The target is a cupin domain-containing protein from Propionibacteriales, and the sequence used here may be just one domain of it. Its binding site is made almost entirely of loops, which offer a mix of nonpolar side chains, charged groups and exposed backbone.

Target sequence: MINPHLRTGVRNDRAPAVVTADQLTVETRQSAGATRIAAIHRGMGADRIWLGKVLNDPAYRSVPHHHAGAETGGYVLEGKARIYFGEGYREYYDLDEGDFVQVPPWLPHIECNRSKDARLVWLTARTPDNLVVNLPDVDLPPSEFAS

The starting design was a 72-residue minibinder with an N-terminal loop and two helices: NNFEGPFESEEEYEERLEELLESYKEGIAEFKELVKEADEAGDEESYKYFKFILKILEKLYKVFKKELEELQ

Predicted structure:
């Protein structure tokens, strides 16, 4: 469901829209150690996809989070990454420059910059939009569950 | 706060929170079905995972619903 109060851009169905690289050079910090730069988003009329750059400072480690019903595609444009997931966040994949990752909806995860002295840059797509829900107080359950 | 921005105004936050709650309702319904299917199939690993996600979703749904009510 699209909320009309969140649509600030005018969609032009008769032409593509361009966001140039120099339009993205404005430095923006949205949380400690992470900067998200939206390129394709509702503000420029895109209703079904979010696409942007995500910059992580050296040694950055996110809080645990998920993206609700949104699905994520990430690409390591620059640097070295790690994504933790699973029980106790004990499982992980390492990603290097040029690698891709898909994160399914609802999956709790933590992304990290594996470098202590270089930045990490992601190119990130999220459908239908960018949703981030932080989970600092939620632990993964133990191996046994009540049925 | 759990729902991360940026948000340009309280009105935008309220609108985005309504969207988030609808996403959560859909996710909760989906994971309830996944739990049922895993249980019927005897798939214990999937059952544990889907139950875990469902518990998170139900907990946070209550938190976000309370936040929305306080804005309205």
């Amino acid at each position: 469901m699209i909320n009309p109060h969140l649509r600030t851009g005018v969609r032009n169905d008769r032409a593509p829209a361009v966001v140039t690289a120099d339009q993205l050079t404005v430095e923006t910090r949205q949380s400690a150690g992470a900067t998200r730069i939206a390129a394709i988003h509702r503000g420029m009329g895109a209703d079904r996809i979010w696409l942007g750059k995500v910059l992580n400072d050296p040694a950055y480690r996110s809080v645990p989070h998920h993206h609700a019903g949104a699905e994520t595609g990430g690409y390591v444009l620059e640097g070295k990454a790690r994504i933790y997931f699973g029980e106790g966040y004990r499982e992980y994949y390492d990603l290097d420059e040029g690698d891709f990752v898909q994160v399914p909806p609802w999956l709790p995860h933590i992304e990290c910059n594996r470098s202590k002295d270089a930045r990490l840059v992601w190119l990130t797509a999220r459908t239908p939009d960018n949703l981030v829900v932080n989970l600092p107080d939620v632990d993964l359950p133990p191996s046994e569950f009540a049925s | 706060n759990n729902f991360e921005g940026p948000f340009e105004s309280e009105e935008e936050y309220e609108e985005r929170l309504e969207e988030l709650l609808e996403s959560y309702k859909e996710g909760i319904a989906e994971f309830k079905e996944l739990v049922k299917e895993a249980d019927e199939a005897g798939d214990e690993e999937s059952y544990k995972y889907f139950k875990f996600i469902l518990k998170i979703l139900e907990k946070l749904y209550k938190v976000f619903k309370k936040e929305l009510e306080e804005l309205q």

All structures and outcomes described here were computed, and none was measured. A script chose the changes, and each trial was built on and compared with the best design so far, which I'll call the working design.

The first trial changed glycine 5 to valine, and the prediction was no gain, no loss. Gly5, in the binder's N-terminal loop, had no stable contact, and valine only grazed the target's Asn130. The starting design stayed in place.

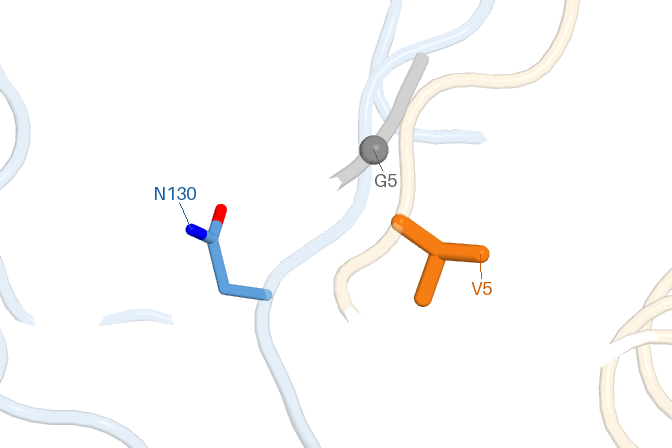
Glycine 5 to valine near the target's Asn130, with the old side chain in gray, the new one in orange and target residues in blue. The close-ups each come from a single predicted structure, whose polar contacts are dashed; the description keeps to bonds found in a majority of the models.

Changing glutamate 4 to serine, lysine 48 to leucine and phenylalanine 52 to tyrosine left predicted affinity about where it was. Ser4 kept the backbone hydrogen bond to the target's Val132 but lost glutamate's salt bridge to Arg36 and hydrogen bond to Asn134. On the second helix, position 52 traded the target's Leu140 for a light touch on Tyr89, and position 48 stayed unengaged. New packing elsewhere may have offset the losses. None of these changes was kept.

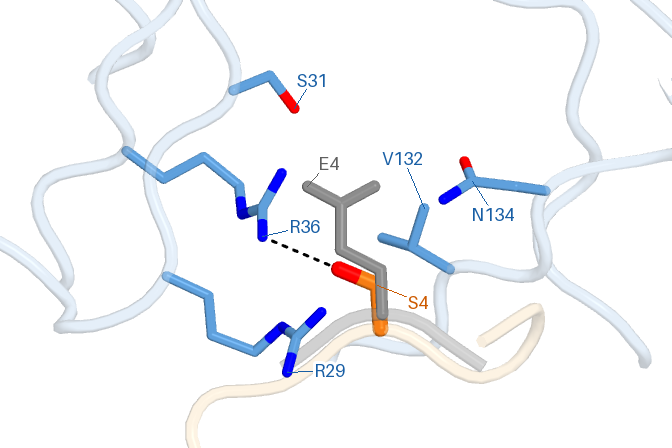
Glutamate 4 to serine, with the target's Arg36, Val132 and Asn134.

If I had to sum up the prediction for glutamate 4 to glycine, proline 6 to methionine and phenylalanine 31 to tyrosine, it would be much worse. Gly4 lost glutamate's salt bridge and hydrogen bonds, Met6 only brushed the target's Arg29, and Tyr31 still lay against the target's Trp106. The pose shifted, and the binder's Asn2 and Phe3 lost contacts too. Flexible glycine may have unsettled the loop, though no change was tested alone.

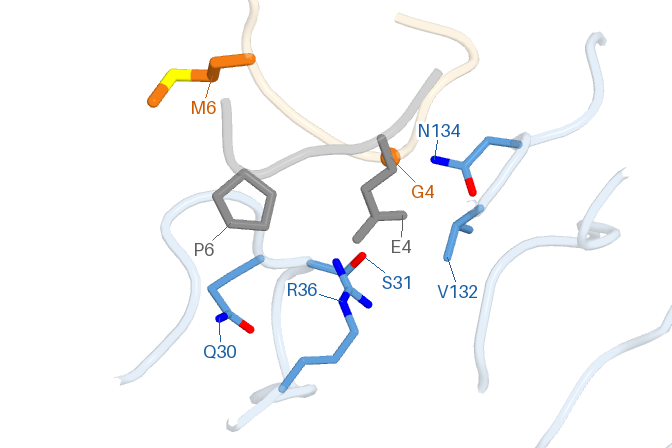
Glutamate 4 to glycine and proline 6 to methionine, with the target's Arg36, Val132 and Asn134.

With tyrosine 24 changed to arginine, the modelled grip on the target loosened sharply. From the first helix, Tyr24 had hydrogen-bonded to the target's His66 and nestled against both His66 and Trp106. The arginine variant could not be placed reliably, so its contacts are unknown. A flexible, charged chain is probably a poor substitute for a ring there.

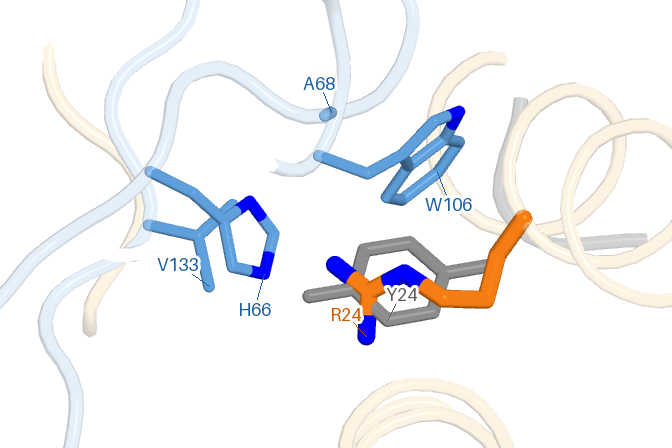
Tyrosine 24 to arginine, with the target's His66 and Trp106.

The variant with asparagine 1 to serine, glycine 5 to valine and phenylalanine 52 to tryptophan was a keeper, predicted to bind better. Where Phe52 had rested on the target's Leu140, the larger tryptophan ring spread across Gly86, Glu87, Tyr89 and Pro108. Ser1 made no lasting contact, and Val5 had been neutral alone, so tryptophan is the likeliest contributor, though it was not isolated here. All three changes entered the working design.

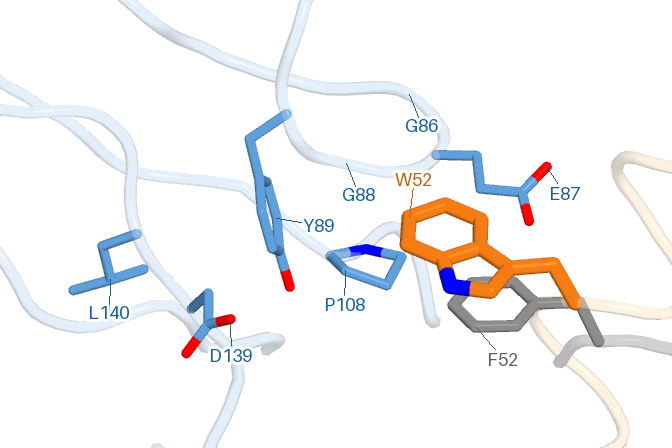
Phenylalanine 52 to tryptophan, with the target's Gly86, Glu87, Tyr89, Pro108 and Leu140.

Within the binder, changing tyrosine 49 to leucine increased predicted affinity. This second-helix position went from touching the target's Leu107 to sitting against Gly86. Glycine leaves its backbone exposed, and a compact leucine may fit there more comfortably beside the binder's new Trp52. Leu49 was carried forward.

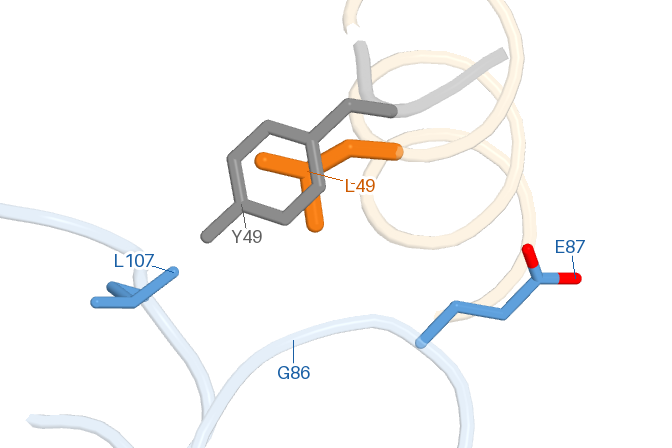
Tyrosine 49 to leucine, with the target's Gly86 and Leu107.

In a word, the prediction for phenylalanine 64 to leucine was neutral. Phe64, late in the second helix, had leaned on the target's Val133, which the shorter leucine hardly reached. That contact seems to have contributed little, and the working design kept phenylalanine.

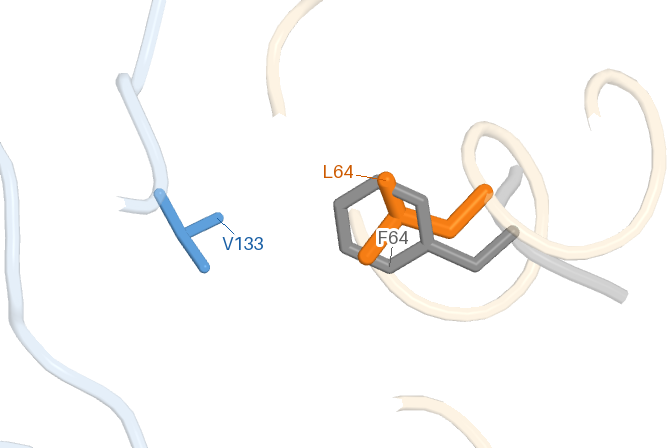
Phenylalanine 64 to leucine, beside the target's Val133.

When proline 6 became glutamate, the computed grip tightened. Proline had only skimmed the target's Asn130. Glutamate lay against the target's Glu27 and hydrogen-bonded to the Thr28 side chain and the backbone of Thr28 and Arg29. Those bonds apparently outweighed the cost of bringing two negative charges together, and Glu6 joined the working design.

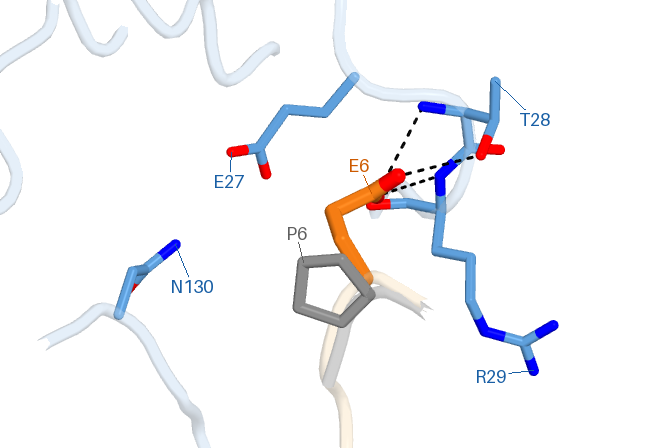
Proline 6 to glutamate, with the target's Glu27, Thr28, Arg29 and Asn130.

The lysine 48 to arginine variant brought no predicted gain or loss. On the second helix, Lys48 had just reached the target's Glu87. Arginine formed a salt bridge with it but also approached the target's positive Arg90, so attraction and repulsion may have cancelled. Lysine stayed.

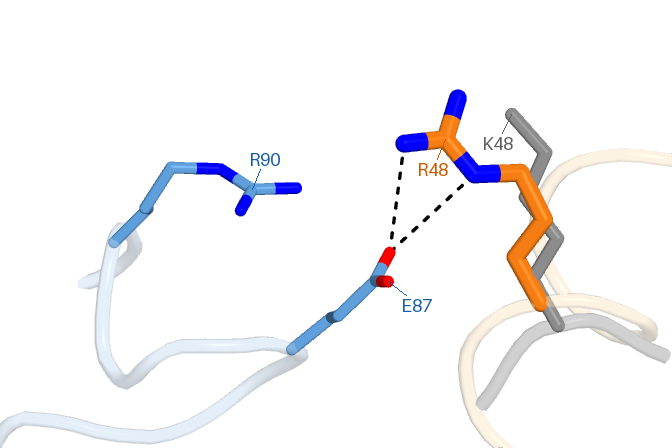
Lysine 48 to arginine, with the target's Glu87 and Arg90.

Together, phenylalanine 7 to proline, aspartate 39 to lysine and glutamate 69 to lysine decreased predicted affinity. Phe7, in the binder's loop, had lain against the target's Arg29, and proline gave up that contact. The binder's Leu60 also left the target's Val133. The two helical positions had no stable target contact before or after, which makes proline the main suspect without proving it. The set was dropped.

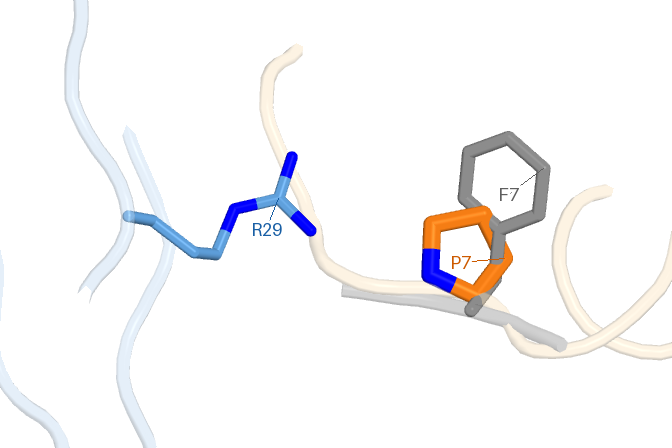
Phenylalanine 7 to proline, beside the target's Arg29.

I would sum up tryptophan 52 to glutamine as far worse in the prediction. The broad ring had covered the target's Gly86, Glu87, Tyr89 and Pro108, while glutamine made only glancing contact with Glu87. This single change suggests that the patch wants a large, flat side chain that can bury its surface.

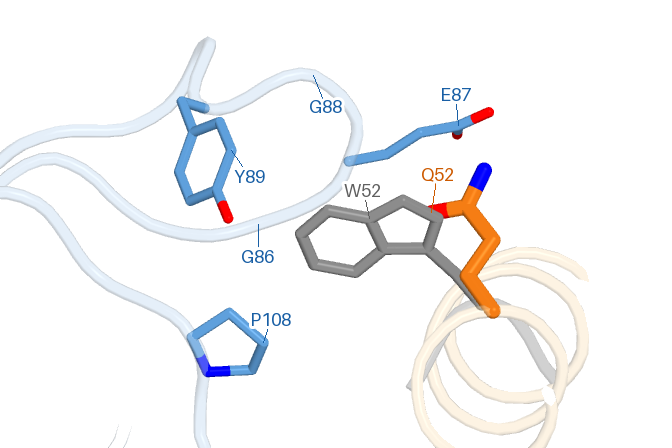
Tryptophan 52 to glutamine, with the target's Gly86, Glu87, Tyr89 and Pro108.

On changing leucine 20 to isoleucine, the predicted grip loosened greatly. Leu20, on the first helix, had rested against the target's Val133, whereas isoleucine met Leu131 instead. The two side chains are equally large and similarly greasy, but isoleucine branches closer to the backbone. Shape therefore seems to matter here, although the swapped contact hardly explains so large a drop.

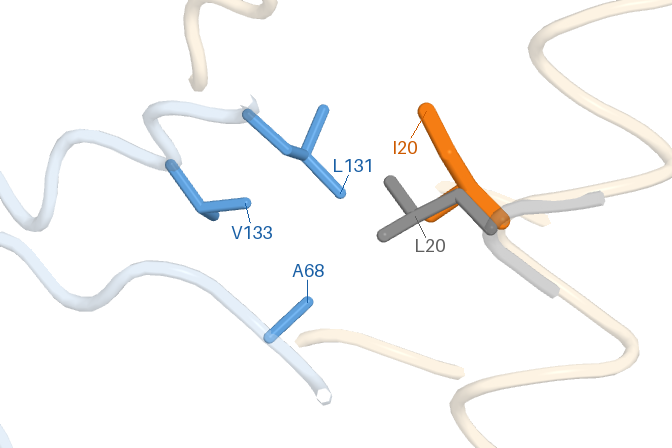
Leucine 20 to isoleucine, with the target's Leu131 and Val133.

The aspartate 39 to lysine variant, now tested alone, showed neither gain nor loss in the prediction and was not kept. Neither side chain engaged the target from this first-helix position. That points the earlier three-change loss toward the binder's Pro7 or Lys69.

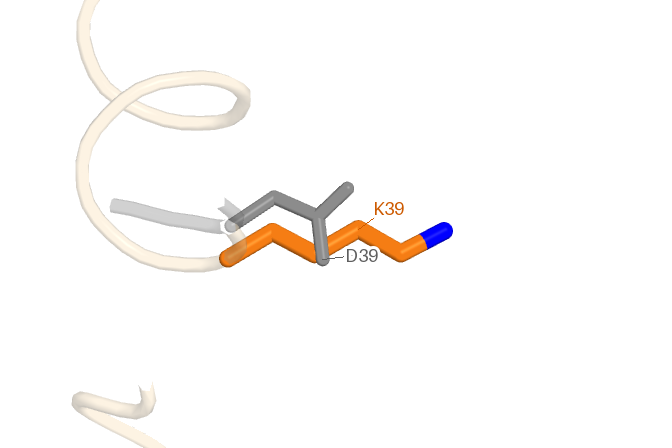
Aspartate 39 to lysine, with no target residue close enough to draw.

Within the first helix, changing leucine 20 to valine, serine 23 to proline and phenylalanine 31 to leucine greatly decreased predicted affinity. Leu20 had contacted the target's Val133, and Ser23 and Phe31 its Trp106. No trustworthy pose emerged for the variant. Valine branches early, as isoleucine does, proline tends to break helices, and leucine lacks a ring, so any of them could have contributed.

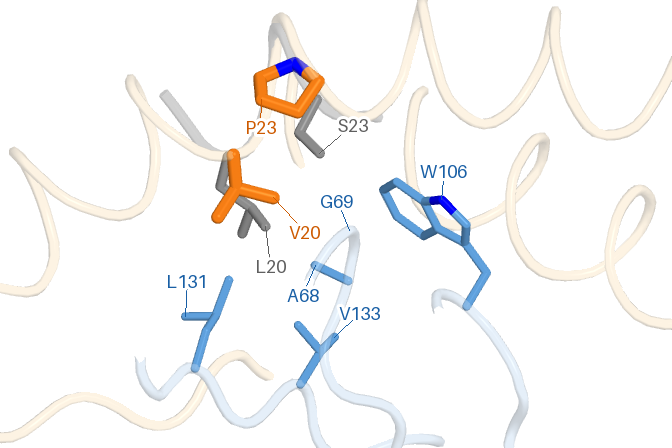
Leucine 20 to valine and serine 23 to proline, with the target's Trp106 and Val133.

My summary of asparagine 2 to leucine, glutamate 4 to leucine and lysine 59 to asparagine would be much worse, as modelled. Leu2 lost asparagine's hydrogen bonds to the target's Asn134. Leu4 gave up the Arg36 salt bridge, and its backbone paired with the target's Asn134 instead of Val132, suggesting that the loop had slipped. On the second helix, Asn59 lost lysine's salt bridge to the target's Asp137. The binder's Leu20 and Leu60 also lost packing, so the damage cannot be pinned on one change.

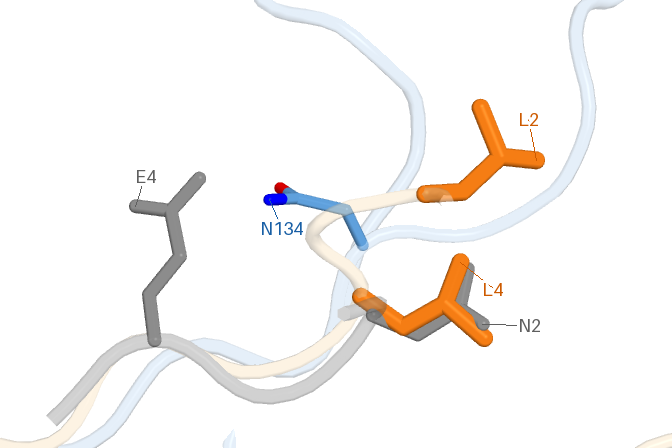
Glutamate 4 to leucine and asparagine 2 to leucine near the target's Asn134, with the old binder laid onto the new pose.

With leucine 20 to tyrosine, tyrosine 24 to phenylalanine and leucine 57 to methionine, the expected grip became far looser. The bulkier Tyr20 met the target's Ala68 instead of Val133. Phe24, lacking a hydroxyl, lost the hydrogen bond to the target's His66, and both it and Met57 on the second helix kept Trp106 but let go of His66. Losing Val133 and His66 contacts plausibly explains the drop, but their shares are unknown.

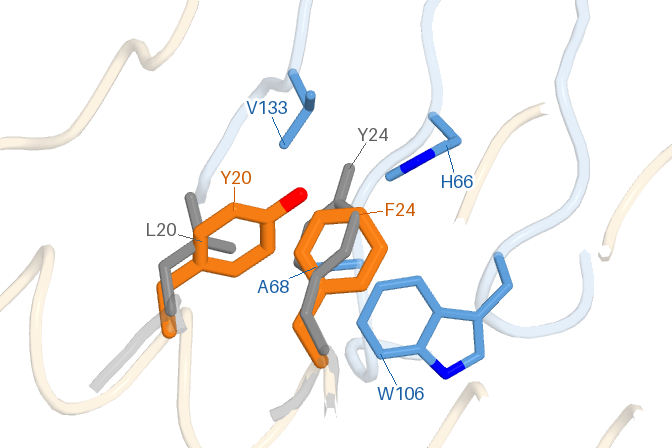
Tyrosine 24 to phenylalanine and leucine 20 to tyrosine, with the target's His66, Ala68, Trp106 and Val133.

The valine 5 to tyrosine variant was one to drop, predicted to bind worse. Valine had lightly touched the target's Arg29, Asn130 and Leu131. Tyrosine settled against Asp129 and Leu131 and hydrogen-bonded to Asp129, but the binder's Arg16 lost its salt bridge to that same aspartate. The new contacts may have displaced a more valuable one.

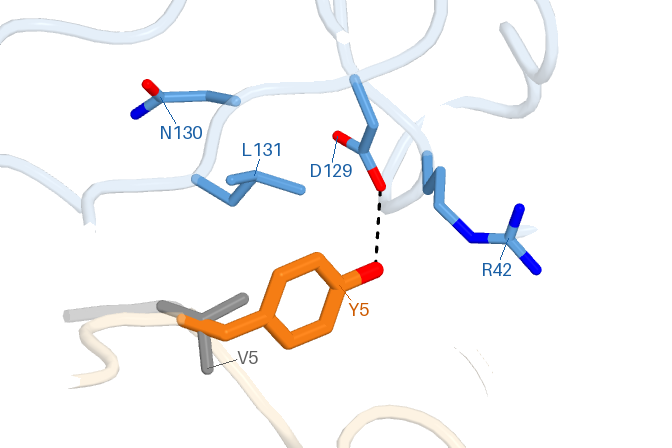
Valine 5 to tyrosine, with the target's Asp129, Asn130 and Leu131.

The best design overall carried asparagine 1 to serine, glycine 5 to valine, proline 6 to glutamate, tyrosine 49 to leucine and phenylalanine 52 to tryptophan. It was predicted to bind far better than the start, with a confidently modelled interface.

Final sequence: SNFEVEFESEEEYEERLEELLESYKEGIAEFKELVKEADEAGDEESYKLFKWILKILEKLYKVFKKELEELQ

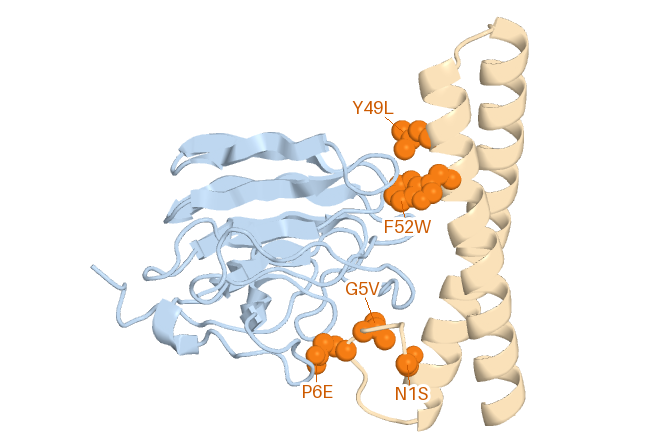
The final complex, with the target in pale blue, the binder in pale orange and side chains that differ from the start as orange spheres.

For this target, the predictions favor closely fitted packing from both helices. The clearest preferences are tryptophan at binder position 52 over the target's Gly86, Glu87, Tyr89 and Pro108, leucine at 49 against Gly86, leucine at 20 against Val133, and tyrosine at 24 against His66 and Trp106. In the loop, they favor glutamate at 6, hydrogen-bonding to the target's Thr28 and Arg29. The binder's Asn2, Glu4, Phe7, Phe31, Leu57 and Lys59 also look worth keeping, though they were only changed in combinations, and serine at 4 was tolerated in one.

The predictions argue against glutamine at binder position 52, arginine at 24, early-branching or bulky replacements at 20, and tyrosine at 5, which appears to compete with Arg16 for the target's Asp129. Positions 39, 48 and 64 were indifferent to the changes tried. A new salt bridge or hydrogen bond is not enough in itself, and is best judged by the charges around it and the contacts it displaces.